# Mutating a nanobody against a plant leucine-rich repeat protein

The surface this nanobody covers is a sheet of neighboring strands, edged by loops, that mixes hydrophobic side chains with histidines and acids. It belongs to a disease resistance R13L4/SHOC-2-like LRR domain-containing protein from Triticinae, and the sequence may represent just one domain.

Target: EIEEDEEEFLSSICELGKAGLESLHIFVKEAADEYFERSWFPDPQCGLRELIIAGDSLSKVPTWVASLVNLEKLCISMDVINESDVEILRSLPSLRHLHIHVYEDDVESRAAMEKAMKEHPNRPTLVWYED

Starting nanobody: QVQLVESGGGLVQPGGSLRLSCAASGFTLRGYNVAWFRQAPGKEREGVSWLRASGGTTTYVDSVKDRFTISRHNANNTVYLQMNMLKPEDTAIYYCAAISVFDESEEPSAFFYWGQGTQVTVSS

Here is the predicted structure of the unmutated complex.
Amino acid sequence: EIEEDEEEFLSSICELGKAGLESLHIFVKEAADEYFERSWFPDPQCGLRELIIAGDSLSKVPTWVASLVNLEKLCISMDVINESDVEILRSLPSLRHLHIHVYEDDVESRAAMEKAMKEHPNRPTLVWYED
Amino acid sequence: QVQLVESGGGLVQPGGSLRLSCAASGFTLRGYNVAWFRQAPGKEREGVSWLRASGGTTTYVDSVKDRFTISRHNANNTVYLQMNMLKPEDTAIYYCAAISVFDESEEPSAFFYWGQGTQVTVSS
């Protein structure tokens, strides 16, 4: 049932993107990782340009974020940044602004993300939010 | 399920002190900018103090500067407002509120989560 609600939710976001929705704010409650782990194949017509996933932190970047090919700005709260998160974010072709709130960061993870953004074709602006 | 609960209000004489608490359940305050607002009878709700999640930056309305201190205790999922040198004009219902770490607005209308309020009365 949670999976049914999640699928309807994701489908609704994509339909709104087709109808011209360009910005979406999602507020995450505790244990949201299970809710956000479903794979989602984007409709090429999804026009979402800005996504804010705020609130409680996620353990990983949701895989469906990689499918938002028009996404220009991402704001996301994370427990920690791992290698797969860096790979997803470096793959976003339209990304120009990345805002990351990290609960438990370290120097190597931060440096890896900074390197990835510097090597990114658009050289997105990277802003860190930290405790 | 998501709640902010204020406590610590009461009646105090001018010059006295109170410490307000704002405890969160159902979500983690670490990921939010937190603020205290107050509303005196017949007046609009106004900002008192703001605490940003990132960097721990605090700001205060001029009338309470150097008297009030906002702080956060992540282990208890609680934000505090230490109120010293209280004046009759500080009499109000005090509210705790939270907003996304990514939203820098200080206006009441931008805040998503609100407590029910706690009364502070400063009277001789």

All structures and binding outcomes here are computer predictions, not measurements. Each mutant is built on and compared with the parent sequence, the best design so far. Mutations are always in the nanobody, and numbering runs sequentially along each chain rather than following an antibody scheme.

## Arg30Lys, Ser54Gly, Ser100Asn and Phe102Met

These mutations span all three binding loops. In CDR1, Arg30 holds target Tyr103 and forms a salt bridge with Asp131, while CDR2's Ser54 meets target Tyr129 and Glu130. In CDR3, Ser100 rests on target Phe27, and Phe102 lies across target Ile52, Ala54, Cys75, Ile76, His99, His101 and Tyr129.

Computed binding drops steeply, and no reliable pose emerges. Flexible methionine may be a poor substitute for a flat ring, but any of the mutations could contribute.

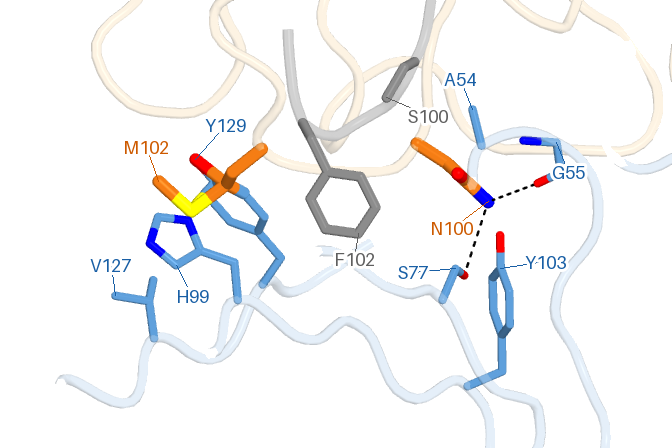
Phe102Met and Ser100Asn near target Ala54, Ser77, His99 and Tyr129, with old side chains gray, new ones orange and target residues blue. These views use one predicted model apiece and draw its polar contacts as dashes; the discussion ignores those that don't recur across predictions.

## Gly55His and Phe102Asn

The nanobody's Gly55 makes a backbone-to-backbone hydrogen bond with target Glu130, and Phe102 covers the strands.

This mutant badly underperforms in silico, with no dependable placement. Asparagine would put a polar amide on a largely nonpolar patch, and histidine may crowd the close backbone approach.

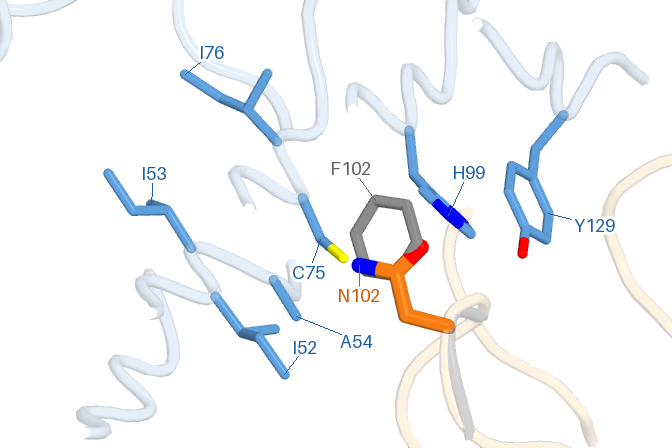
Phe102Asn laid onto the parent's pose, beside target Ile52, Cys75, His99 and Tyr129.

## Phe102Ile and Phe112Leu

Two CDR3 rings become aliphatic: Phe102 on the strand patch, and Phe112, which leans on target Phe27.

The pair is predicted to be very harmful, leaving the complex uncertain. Both replacements are hydrophobic, so greasiness alone seems insufficient at one or both sites.

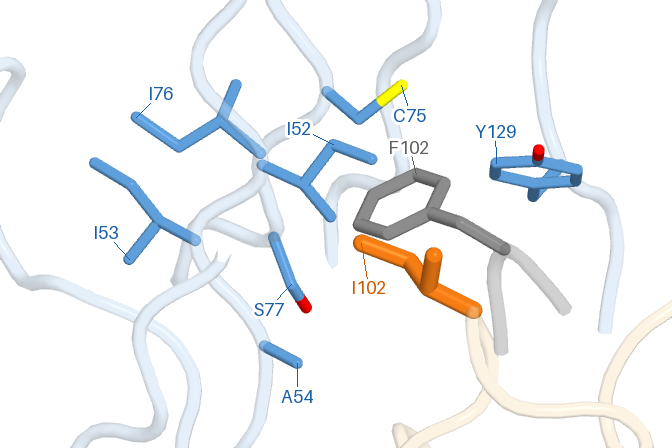
Phe102Ile with target Ile52, Cys75, Ile76 and Tyr129.

## Thr28Lys, Arg30Tyr, Tyr32Phe and Phe102Val

In CDR1, Thr28's backbone hydrogen-bonds to target Asp56, Arg30 pairs with target Asp131, and Tyr32 touches target Gly55. Phe102 sits over the strands.

Expected affinity falls sharply, and the nanobody finds no convincing position. Tyrosine cannot replace arginine's charge, and valine offers much less surface than phenylalanine; either could matter.

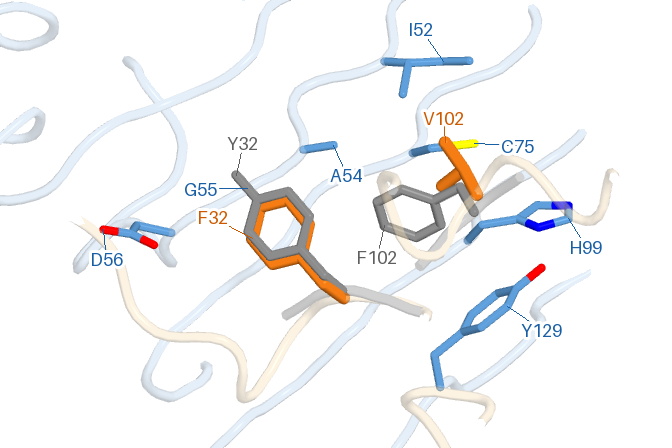
Phe102Val and Tyr32Phe laid onto the parent's pose, near target Ile52, Gly55, Asp56 and Tyr129.

## Tyr32Asn and Phe102Leu

Tyr32 lies against target Gly55, while Phe102 spans the patch from target Ile52 to Tyr129.

Computed binding again goes far down, without a trustworthy pose. Even leucine may lack the shape for this patch, although losing Tyr32's ring clouds that inference.

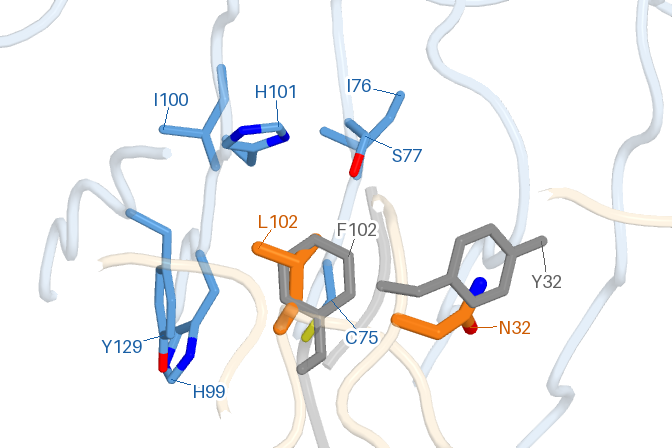
Phe102Leu and Tyr32Asn with target Cys75, His99, His101 and Tyr129.

## Thr28Arg

Thr28 engages target Asp56 through its backbone, at the loop-covered edge of the site.

This mutation is expected to enhance affinity, and the mutant becomes the parent sequence. Arg28 forms a salt bridge with target Asp79, hydrogen-bonds to Ser57 and lies against Tyr103. The nanobody's Phe102 also picks up target Ser77. A long, positive side chain probably suits these acidic loops by reaching partners that threonine cannot.

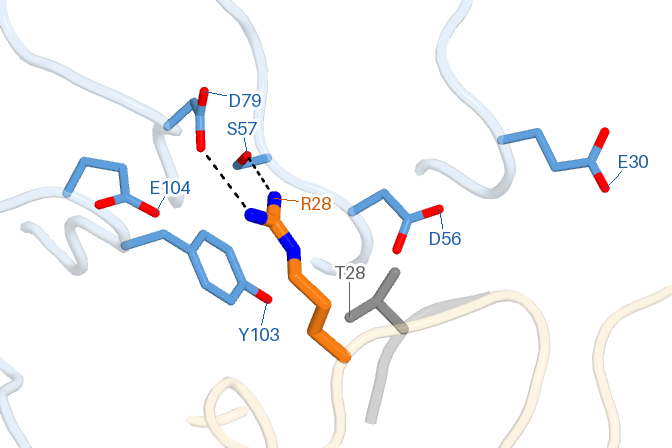
Thr28Arg among target Asp56, Ser57, Asp79, Tyr103 and Glu104.

## Ser54Thr and Phe112Val

Ser54 touches target Tyr129 and hydrogen-bonds to the backbone of Glu130. Phe112 contacts target Phe27.

The mutant underperforms its parent in silico. Both new residues keep their aromatic partners, but Thr54 lacks the hydrogen bond, and Phe102 slips off target Ser77. Threonine's extra methyl may misalign the hydroxyl, or valine may be too short.

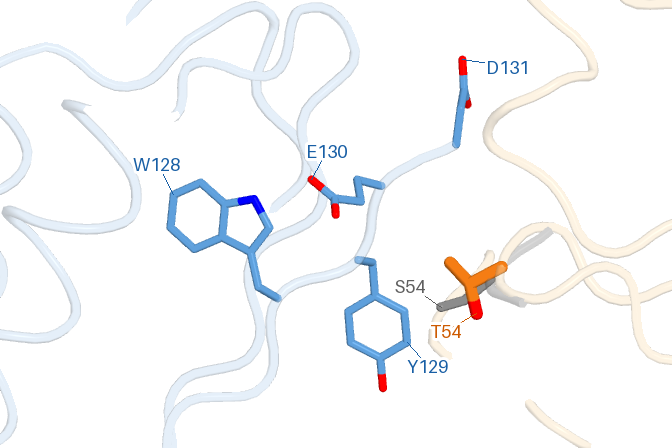
Ser54Thr beside target Tyr129, Glu130 and Asp131.

## Arg30Lys, Tyr32Ser, Ser54Val and Val101Ala

Arg30 grips target Tyr103 and Asp131, and Tyr32 now touches target Phe27 as well as Gly55. Ser54 bonds to target Glu130, while Val101 sits against target His101 and Tyr129.

Together these are predicted to do severe harm, and no clear pose survives. Phe102 is intact, so its ring apparently needs support from the surrounding contacts.

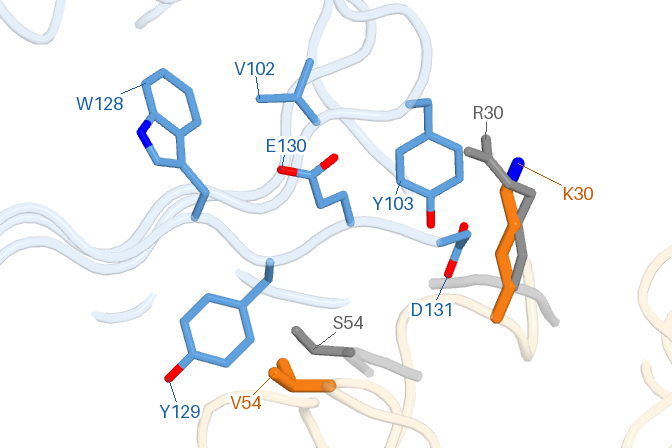
Arg30Lys and Ser54Val near target Tyr103, Tyr129, Glu130 and Asp131.

## Gly26Leu, Arg28Ser, Arg30Lys and Gly31Ala

All four lie in CDR1. Gly26 grazes target Asp56, and Gly31 brushes target His101 and Tyr103. The arginines form salt bridges with target Asp79 and Asp131.

Modelled binding collapses, and the placement becomes unreliable. Serine gives up a charge, lysine lacks arginine's flat hydrogen-bonding tip, and replacing glycines may strain the loop. These effects cannot be separated.

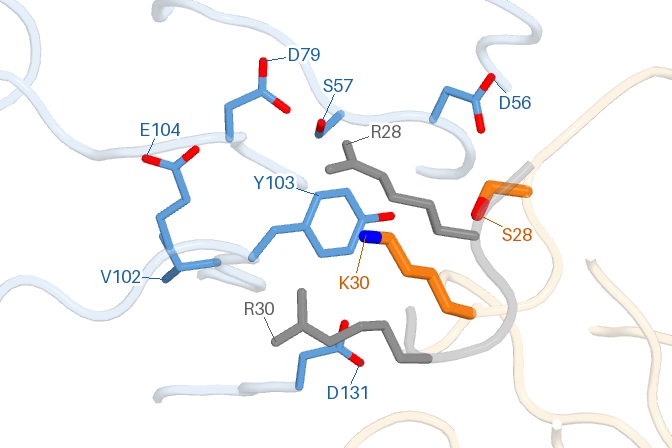
Arg30Lys and Arg28Ser with target Asp79, Tyr103, Glu104 and Asp131.

## Phe27Trp, Arg28Ala, Arg30Trp and Phe112Tyr

The nanobody's own Phe27 only skims target Asp56. Arg28 and Arg30 flank target Tyr103 and pair with acids, while Phe112 meets target Phe27.

This set is expected to reduce affinity, and the nanobody docks differently. Trp30 takes over target Cys75, Ile76, Ser77, His101 and Tyr129. Trp27 finds target Phe27, Tyr112 moves to target His25, and Ala28 makes only glancing contact. The strand patch seems to attract aromatic rings, but that may not repay the lost salt bridges.

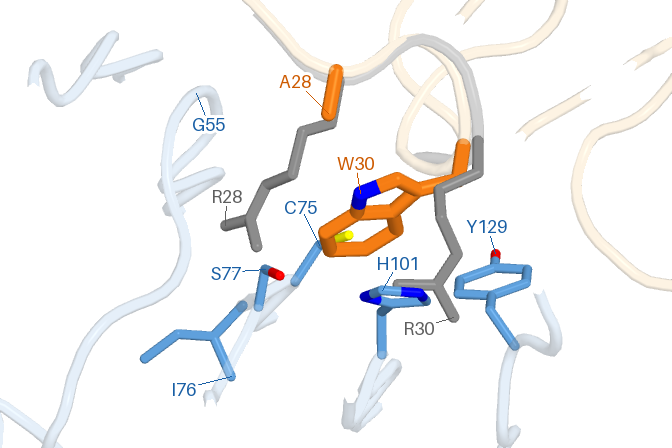
Arg30Trp and Arg28Ala, with the old binder laid onto the new pose, near target Cys75, Ser77, His101 and Tyr129.

## Ala53Val and Tyr113Ile

Ala53 in CDR2 lightly touches target Glu130 and Asp131. Tyr113 in CDR3 rests on target Phe27.

The pair is predicted to be harmless but no improvement, so the parent stays. Val53 remains peripheral, and Ile113 has no stable partner. Ser54 also loses its bond to target Glu130, and Phe102 its contact with target Ile52, suggesting that these interactions are not always essential.

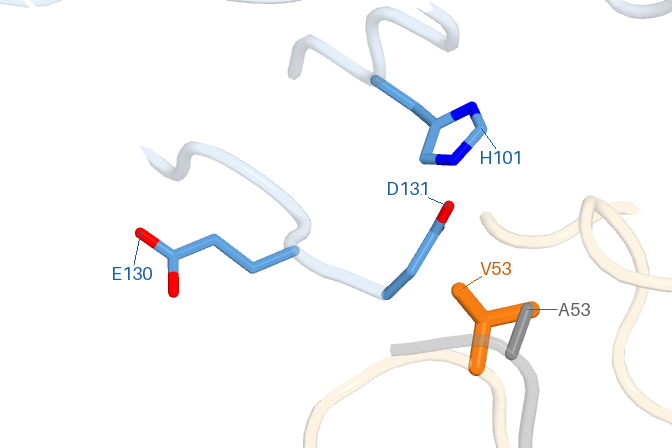
Ala53Val near target His101, Glu130 and Asp131.

## Ala53Ser and Ser100Asp

Ala53 sits at the fringe by target Glu130 and Asp131, and in this parent Ser100 just brushes target Ala54.

Computed binding goes up, and both mutations carry forward. Asp100 hydrogen-bonds to target His25 and nestles against Phe27 and Ala54, while Ser53 stays marginal. Tyr32 loses contact with target Gly55, and Phe102 with target His101. A short carboxylate is a good partner for histidine, making Asp100 the likelier contributor, though it is not tested alone.

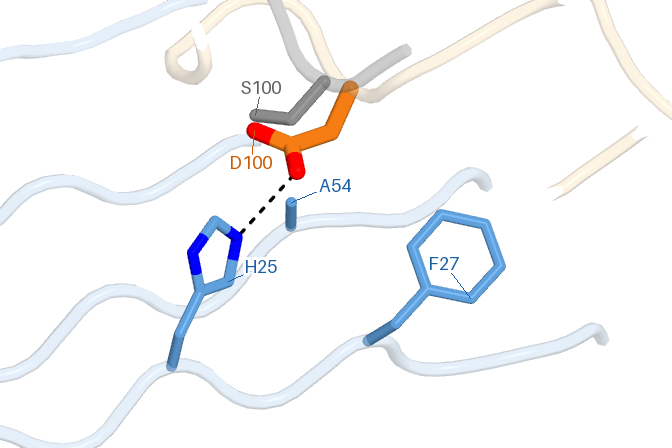
Ser100Asp with target His25, Phe27 and Ala54.

## Phe102Gly and Phe112His

Phe102 still covers the strands, including target Ser77, and Phe112 still adjoins target Phe27.

In silico, this mutant falls far behind and has no credible pose. Glycine would leave the central patch bare and loosen CDR3, while histidine brings polarity to a hydrophobic contact.

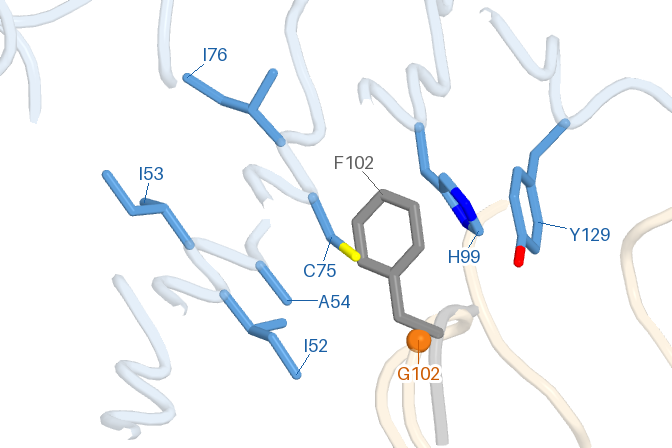
Phe102Gly laid onto the parent's pose, by target Ile52, Cys75, His99 and Tyr129.

## Leu29Phe, Ile99Ala, Asp103Thr and Phe112Ile

Neither Leu29 in CDR1 nor Ile99 in CDR3 consistently touches the target. Asp103 lies against target His25, and Phe112 against target Phe27.

The combination is predicted to be very helpful and becomes the new parent. Ile112 keeps target Phe27, Thr103 eases away from target His25, and Phe29 and Ala99 remain out of contact. Elsewhere, Arg28 trades a salt bridge with target Asp56 for one with Glu104 and gains a hydrogen bond to Asp56's backbone. Tyr32 also bonds to target Asp56, while the nanobody's Asn74 loses a bond to target Asp131.

The mutated residues' own contacts do not explain the gain. They may reshape the loops so that CDR1 sits better, but none can take individual credit.

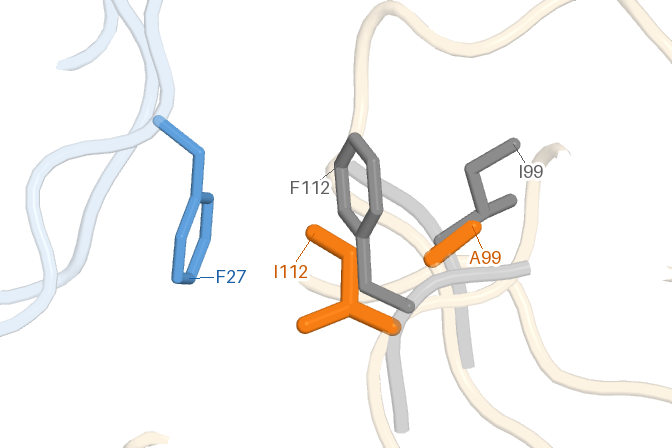
Phe112Ile and Ile99Ala with target Phe27.

## Asp100Glu and Val101Phe

Asp100 bonds to target His25, and neighboring Val101 fits against target His101 and Tyr129.

Enlarging both is expected to reduce affinity drastically, and no well-defined complex remains. Glutamate keeps the charge but may overshoot the histidine, and phenylalanine may be too bulky for valine's space.

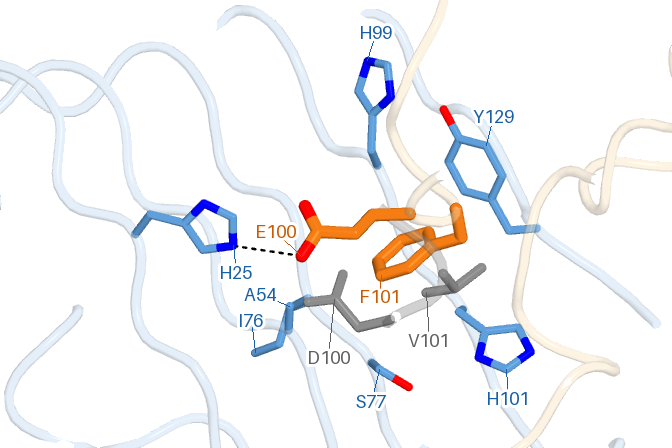
Val101Phe and Asp100Glu near target His25, Ala54, His101 and Tyr129.

## Asp100Pro and Ile112Leu

Both parent residues touch target Phe27, and Asp100 also engages target His25 and Ala54.

Computed binding goes down heavily. Pro100 and Leu112 still reach target Phe27, but the His25 bond is gone. Arg28 loses its backbone's hydrogen bond to target Asp56 and its salt bridge with Glu104, and Tyr113 leaves target Phe27. Proline's rigidity or leucine's different branching may shift the whole interface.

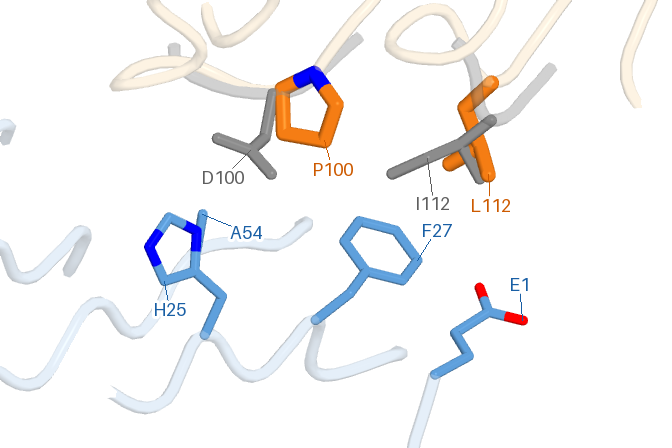
Asp100Pro and Ile112Leu with target His25, Phe27 and Ala54.

## Gly31Thr, Tyr32Arg, Phe102Ile and Tyr113Trp

Gly31 skirts target His101, Tyr103 and Asp131. Tyr32 bonds to target Asp56 and, like Tyr113, touches target Phe27. Phe102 occupies the strand patch.

The mutant greatly underperforms in silico, with its pose unresolved. That matches every other Phe102 replacement, although the remaining mutations could add crowding.

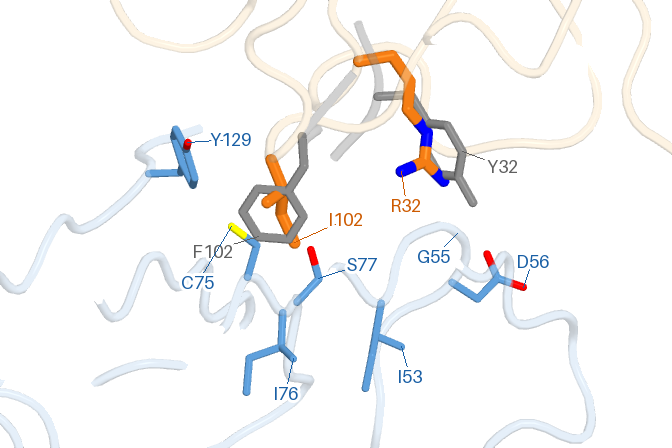
Phe102Ile and Tyr32Arg near target Asp56, Cys75, Ile76 and Tyr129.

## What this target wants

The best design carries Thr28Arg, Leu29Phe, Ala53Ser, Ile99Ala, Ser100Asp, Asp103Thr and Phe112Ile. It is predicted to bind far better than the start, with a confidently modelled interface.

Final nanobody: QVQLVESGGGLVQPGGSLRLSCAASGFRFRGYNVAWFRQAPGKEREGVSWLRSSGGTTTYVDSVKDRFTISRHNANNTVYLQMNMLKPEDTAIYYCAAADVFTESEEPSAFIYWGQGTQVTVSS

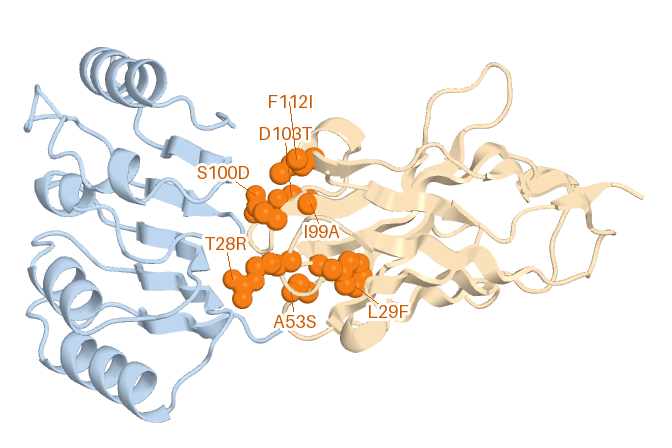
The final complex, with the target pale blue, the nanobody pale orange and side chains that differ from the start as orange spheres.

The predictions favor phenylalanine at nanobody position 102, covering target Ile52, Cys75, Ile76, Ser77, His99 and Tyr129. Every mutant without it loses a reliable pose, though each also carries other mutations. Beside it, they favor compact Val101 against target His101 and Tyr129, and a short acid, Asp100, facing target His25.

The acidic loops suit arginines: Arg28 for target Asp79 and Glu104, and Arg30 for target Asp131, both lying against target Tyr103. Only Arg28's benefit is shown in isolation. Tyr32 links target Asp56 and Phe27, and small Ser54 and Gly55 bond to target Glu130's backbone. Hydrophobic Ile112 and Tyr113 cover target Phe27, although Tyr113 looks replaceable.

The predictions argue against removing the ring at 102, replacing either arginine, or enlarging positions 100 and 101 together. Even conservative swaps, such as lysine at 30 or leucine at 112, appear only in mutants with much weaker computed binding.